Scientist: The target is a cupin type-2 domain-containing protein from Pseudomonadota: MLLHKNIKIERIISKGHTSPKTAWYDQKENEWVIVLEGAGSILFENGAEFNLKKGDYLNIPARTRHKVTRTDPDNITIWLAIHYW

The starting binder is an antibody Fv: VH: EVQLVESGGGLVQPGGSLRLSCATSGYTFGSKRIHWMRQAPGKGLEWVAGILLYDDETSYADSVKGRFTISVDKSKNTLYLQMNSLRAEDTAVYYCARPRVMKSPNDYNGRDVWGQGTLVTVSS VL: DIQMTQSPSSLSASVGDRVTITCRASQDISGFLNWYQQKPGKAPKLLIYYADSLESGVPSRFSGSGSGTDYTLTISSLQPEDFATYYCQQNKGAPVTFGAGTKVEIK

Folding the sequences together gives this model.
Amino acid sequence: MLLHKNIKIERIISKGHTSPKTAWYDQKENEWVIVLEGAGSILFENGAEFNLKKGDYLNIPARTRHKVTRTDPDNITIWLAIHYW
Amino acid sequence: EVQLVESGGGLVQPGGSLRLSCATSGYTFGSKRIHWMRQAPGKGLEWVAGILLYDDETSYADSVKGRFTISVDKSKNTLYLQMNSLRAEDTAVYYCARPRVMKSPNDYNGRDVWGQGTLVTVSS
Amino acid sequence: DIQMTQSPSSLSASVGDRVTITCRASQDISGFLNWYQQKPGKAPKLLIYYADSLESGVPSRFSGSGSGTDYTLTISSLQPEDFATYYCQQNKGAPVTFGAGTKVEIK
Repeated sequence: MLLHKNIKIERIISKGHTSPKTAWYDQKENEWVIVLEGAGSILFENGAEFNLKKGDYLNIPARTRHKVTRTDPDNITIWLAIHYW
Repeated sequence: EVQLVESGGGLVQPGGSLRLSCATSGYTFGSKRIHWMRQAPGKGLEWVAGILLYDDETSYADSVKGRFTISVDKSKNTLYLQMNSLRAEDTAVYYCARPRVMKSPNDYNGRDVWGQGTLVTVSS
Repeated sequence: DIQMTQSPSSLSASVGDRVTITCRASQDISGFLNWYQQKPGKAPKLLIYYADSLESGVPSRFSGSGSGTDYTLTISSLQPEDFATYYCQQNKGAPVTFGAGTKVEIK
């Protein structure tokens, strides 16, 4: 979508998608994410869990393990992700 | 409301075994991380083991790996710590805890919760 | 493993004093740091989570600050009930680690 020095912006569309149970995202960039439509849940390795609906956002610090544990199985979920470093 | 109550502590000889229980109430959704912590008499706090309730992923302090096993029985809302090959340095008050670890606009995980502790004494 | 270096190990202060306790992590912990208060015979009580967030029911005289590797707990006006041992804890990932503790005595 947009790529510039120290920032990457993408729109992610999912329906019922979840991360594999045995895998963690562990990226070098910070990630700010907002739900534009639908709903999803993000779980951190330290046990924090966030149930996000339309308009909710979350900042994920660099090198912080997390996974998507739920997206709305009945509707499309649209995420806007801003990766920055 | 989440409450944690430990039990199963006592006196045991070196090389012995003991199973600690942590009765939980109010925990739901299976996504939280729950830990065993310990504190030797007159000493500081030490993490022992953790389990992520989402997928039962476990982790252990190096000092207890291969000797201790954390597990959960979700039907009984009970966390366990099986302690084998006990040593004198395992003498401590053992706590189960569900930490609060992140700031969130929608923090549904609730408050930081610790049990009252249960004493394990490993002595000849 | 992430080691937490907490200082001082003990201190004595008067009621009304400003008290500062520090923790340094051996690597960046991105603000994943809690401060606990523990009184004799009791389980630890959370004061501050995620570096600077005050736990519900904790008096506003307690505050946390810091980022990266360096973190501070401040008691702005020490009260008689603040006699306790204080621990920092990093919780970015396993193993979870604690500082060695700071015993605060009130005279």

Where do they meet?

Colleague: On target strands and loops. The heavy chain covers W24, K67 and the stretch from L43 to N51, while the light chain reaches N46, P61 and T64. Binder residues carry H: or L:, target residues have no prefix, and numbering is sequential along each chain. All structures and binding effects are computed, not measured.

Scientist: Taking this as our template, would L:P95T make binding worse or better?

Colleague: Far better, by prediction, so this design becomes the template. Neither residue at this CDR-L3 position holds a target contact, but neighbouring L:A94 now rests against E45. Removing proline's backbone constraint may let the loop settle.

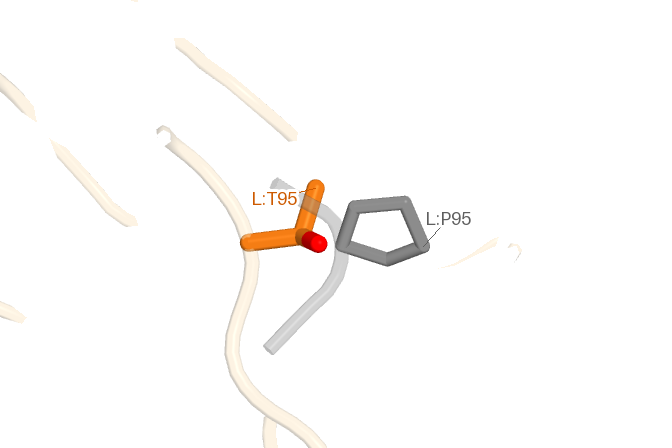
L:P95T has no target residue near enough to draw; close-ups show old side chains gray, new ones orange and target residues blue. The close-ups each come from a single predicted structure, whose polar contacts are dashed; the text follows the consensus of the predictions, so the two can differ.

Scientist: Explain what H:R33L+H:M102P+L:N91Q does.

Colleague: It leaves predicted binding about unchanged, so the template stays. Leucine in CDR-H1 loses arginine's hydrogen bond to the E45 backbone, and proline in CDR-H3 gives up packing against F44 and F50. L:Q91 keeps its backbone bond to N46. New hydrogen bonds, H:E57 to W24 and L:K92 to the A62 backbone, may compensate.

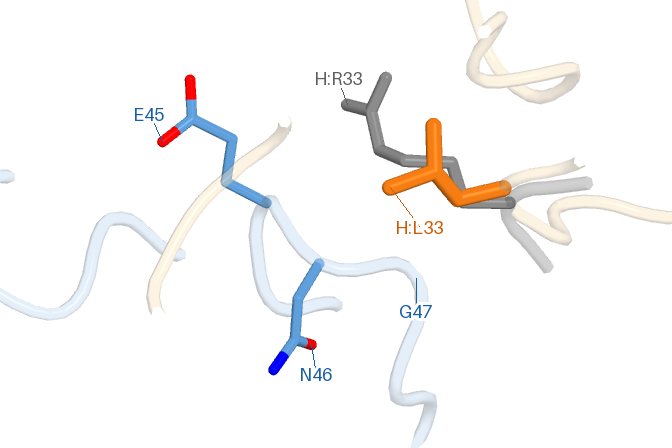
H:R33L beside target E45, N46 and G47.

Scientist: Does H:R33V+H:S104R+L:F32Y reduce affinity?

Colleague: Yes, predicted affinity falls sharply. Valine cannot bond to E45, H:R104 only grazes F50, and tyrosine in CDR-L1 loses phenylalanine's fit against F44, P61 and T64. H:N109 also loses its bond to the E49 backbone. No single replacement can be blamed.

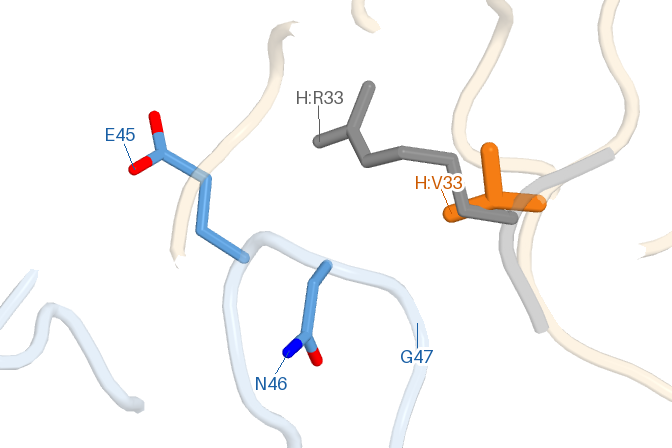
H:R33V beside target E45, N46 and G47.

Scientist: Is the binder worse than the template after H:I34M+H:P99L+H:M102P?

Colleague: No, it is predicted to bind better, and all three carry forward. The contacts don't explain why: the first two positions have no steady contact before or after, and proline trades methionine's packing against F44 and F50 for a faint touch on F50.

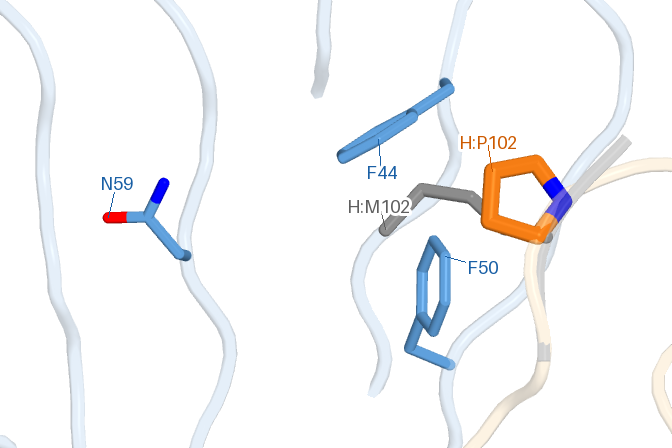
H:M102P with target F44, F50 and N59.

Scientist: Does H:Y54N+L:S30F reduce binding?

Colleague: Yes, greatly, in the model. The CDR-H2 tyrosine spans K21, L43, K67 and T69, whereas asparagine reaches only L43. L:F30 adds A62 to its P61 contact, but L:A94 leaves E45. Losing the broad tyrosine ring is a plausible cause.

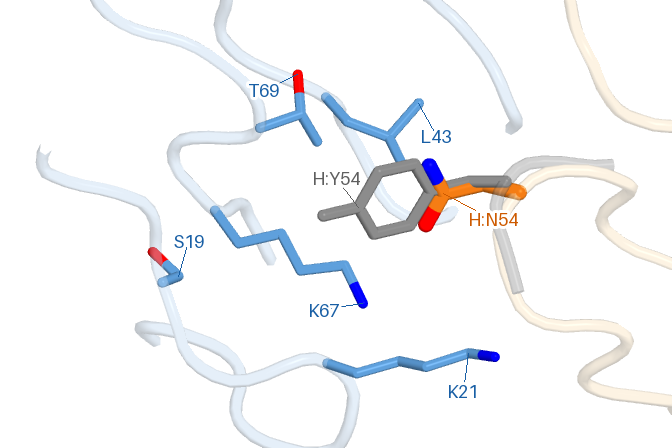
H:Y54N with target K21, L43, K67 and T69.

Scientist: Is the H:V101E+H:S104R+L:A94S design going to bind worse?

Colleague: Yes, worse is the prediction. H:E101 still meets A48 and L:S94 still meets E45, but H:R104 loses serine's contact with F50. That loss may matter, as may placing a glutamate near the acidic E49.

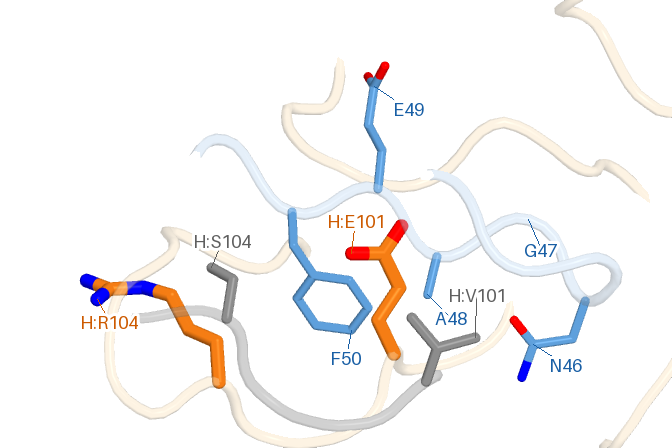
H:V101E+H:S104R with target A48, E49 and F50.

Scientist: Would L:Y50F make binding worse or better?

Colleague: Neither, as modelled, and the template stays. This CDR-L2 tyrosine only brushes P61 and phenylalanine has no steady contact, so the hydroxyl seems to contribute little.

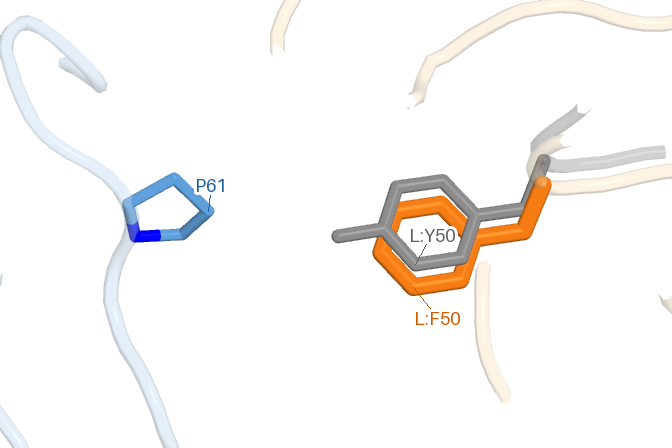
L:Y50F near target P61.

Scientist: What does H:R33I+L:K92E do to binding?

Colleague: It severely impairs predicted binding. Isoleucine stays against N46 and G47, but two hydrogen bonds to the target backbone disappear: H:R33 to E45 and L:K92 to R63. Neither new side chain can donate one, which may explain the drop.

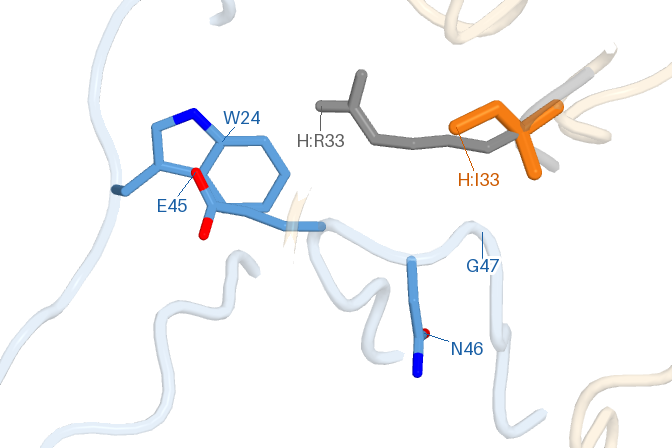
H:R33I with target W24, E45, N46 and G47.

Scientist: Does H:Y108M+H:R111M reduce affinity?

Colleague: No, computed affinity increases, and this becomes the template. H:Y108 has no steady contact in the preceding template, whereas methionine lies against F44 and F50. A flexible, nonpolar chain plausibly suits those rings. H:L99 also gains G47, and H:N106 gains L58. Neither H:R111 nor H:M111 holds a contact, though that replacement could help indirectly.

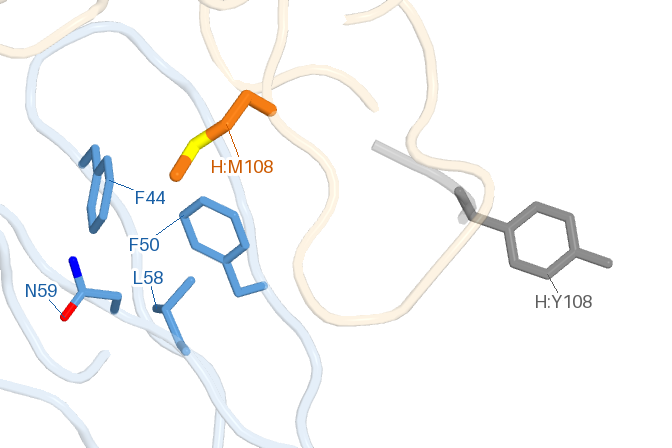
H:Y108M near target F44 and F50, with the old binder laid onto the new pose.

Scientist: Is the binder worse than the template after H:R33H?

Colleague: Yes, it is expected to bind worse. Arginine bonds to the E45 backbone and lies along N46 and G47, while histidine only skims all three. It probably lacks the reach.

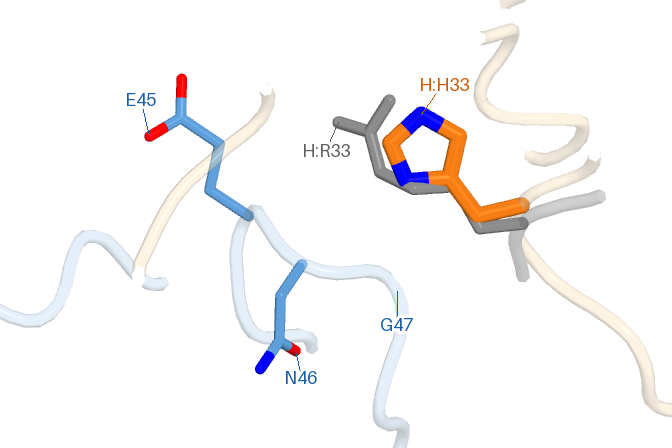
H:R33H beside target E45, N46 and G47.

Scientist: Does L:F32L reduce binding?

Colleague: Yes, modelled binding drops. Phenylalanine covers F44, P61 and T64, but leucine merely grazes N46 and T64. Despite some new CDR-H3 contacts, a smaller nonpolar group apparently cannot stand in for the ring.

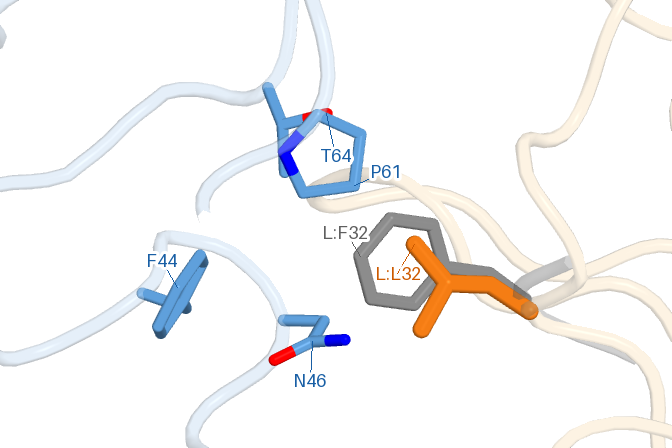
L:F32L with target F44, N46, P61 and T64.

Scientist: Is the H:N109W design going to bind worse?

Colleague: Yes, far worse, by prediction. Tryptophan adds F44, N46 and F50 to asparagine's A48 contact, but H:M108 loses both phenylalanines and H:N106 loses L58. The bulky ring seems to displace better-placed neighbours.

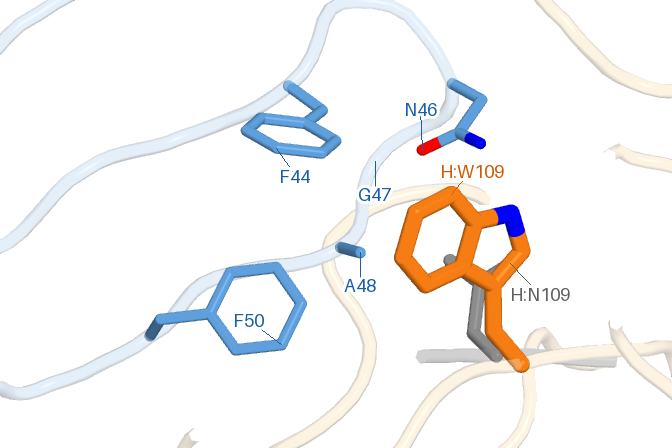
H:N109W with target F44, N46, A48 and F50.

Scientist: Would H:N106H+H:D107Y+L:Y50N make binding worse or better?

Colleague: Much worse, as computed. Histidine loses asparagine's bond to the Y57 backbone, and L:N50 loses a marginal touch on P61. H:Y107 occupies F44 and F50, where aspartate only brushes F50, and H:M108 loses both. Competition for that patch may again contribute.

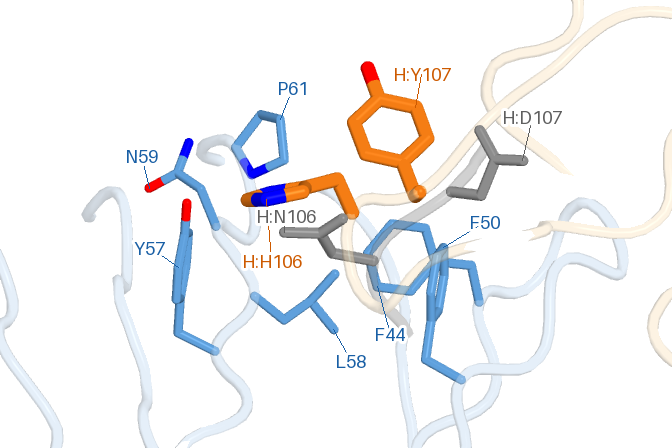
H:N106H+H:D107Y with target F44, F50, Y57 and L58.

Scientist: Explain what H:P105V+H:N109H does.

Colleague: It impairs predicted binding. Valine keeps proline's D56 contact and adds target L52, while histidine stays on A48, so the contacts offer no clear reason.

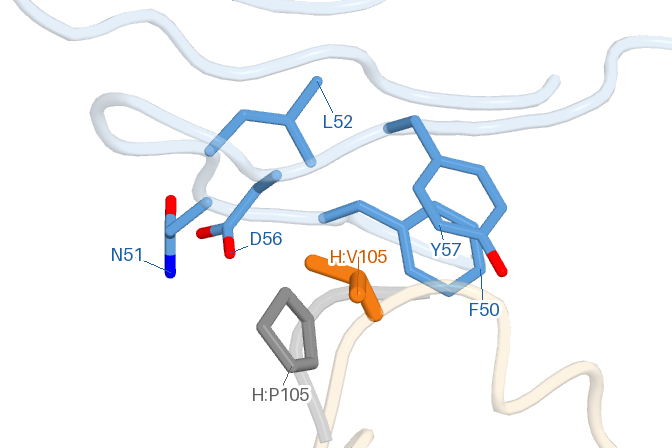
H:P105V near target L52 and D56.

Scientist: Does L:S30T reduce affinity?

Colleague: No, predicted affinity is about steady, and the template keeps serine. Both small hydroxyl-bearing residues sit against P61, and the extra methyl finds no new partner.

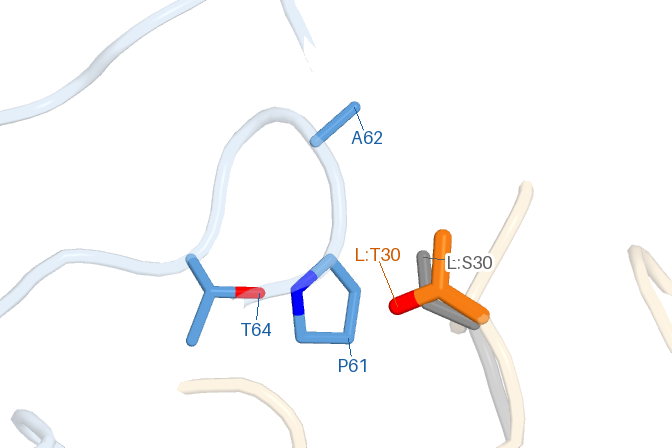
L:S30T with target P61, A62 and T64.

Scientist: Is the binder worse than the template after L:S30W+L:F32V?

Colleague: Yes, far worse in the model. Tryptophan extends from P61 to R63 and T64, but valine abandons phenylalanine's contacts with F44, P61 and T64, and L:K92 leaves R63. Extra bulk nearby apparently cannot make up for the missing ring.

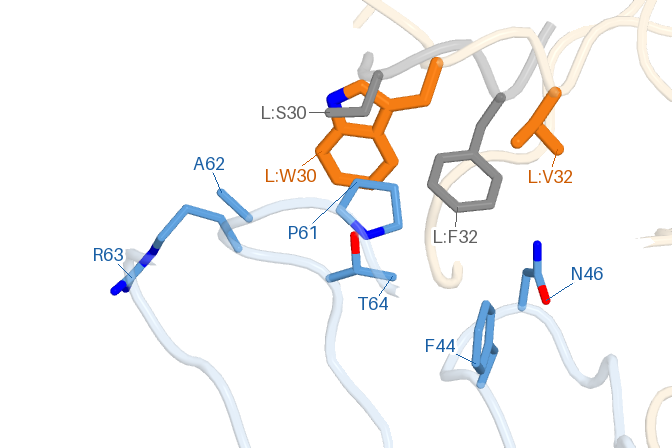
L:S30W+L:F32V with target F44, P61, R63 and T64.

Scientist: Does H:N106L reduce binding?

Colleague: Yes, predicted binding weakens. Leucine touches Y57 but loses the hydrogen bond to its backbone and the contact with L58. Since the side chains are similar in size, the amide probably matters.

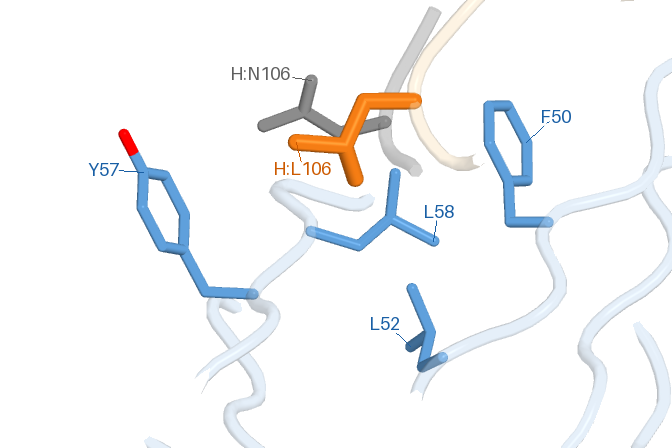
H:N106L near target Y57 and L58.

Scientist: Which design is best overall?

Colleague: The one carrying L:P95T+H:I34M+H:P99L+H:M102P+H:Y108M+H:R111M, predicted to bind far better than the start, with a confidently modelled interface: VH: EVQLVESGGGLVQPGGSLRLSCATSGYTFGSKRMHWMRQAPGKGLEWVAGILLYDDETSYADSVKGRFTISVDKSKNTLYLQMNSLRAEDTAVYYCARLRVPKSPNDMNGMDVWGQGTLVTVSS VL: DIQMTQSPSSLSASVGDRVTITCRASQDISGFLNWYQQKPGKAPKLLIYYADSLESGVPSRFSGSGSGTDYTLTISSLQPEDFATYYCQQNKGATVTFGAGTKVEIK

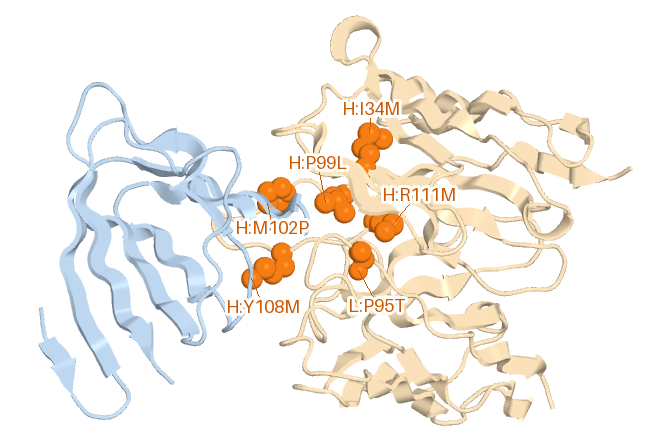
The final complex, with the target pale blue, the binder pale orange and side chains that differ from the start as orange spheres.

Scientist: What does this target want from a binder?

Colleague: The predictions favor nonpolar cover for F44, F50 and P61, from a flexible methionine at H:108 and a phenylalanine at L:32. Around these, they favor hydrogen-bond donors that reach the target backbone: a long arginine at H:33 for E45 and an asparagine at H:106 for Y57. Threonine is preferred to proline at L:95, apparently indirectly. Tyrosine at H:54 looks worth keeping against L43 and T69, although its support, like that for H:M108, comes from combined replacements.

They disfavor removing those donors, shrinking L:F32, or putting large aromatics at H:107 or H:109, where added contacts seem to come at the expense of H:M108.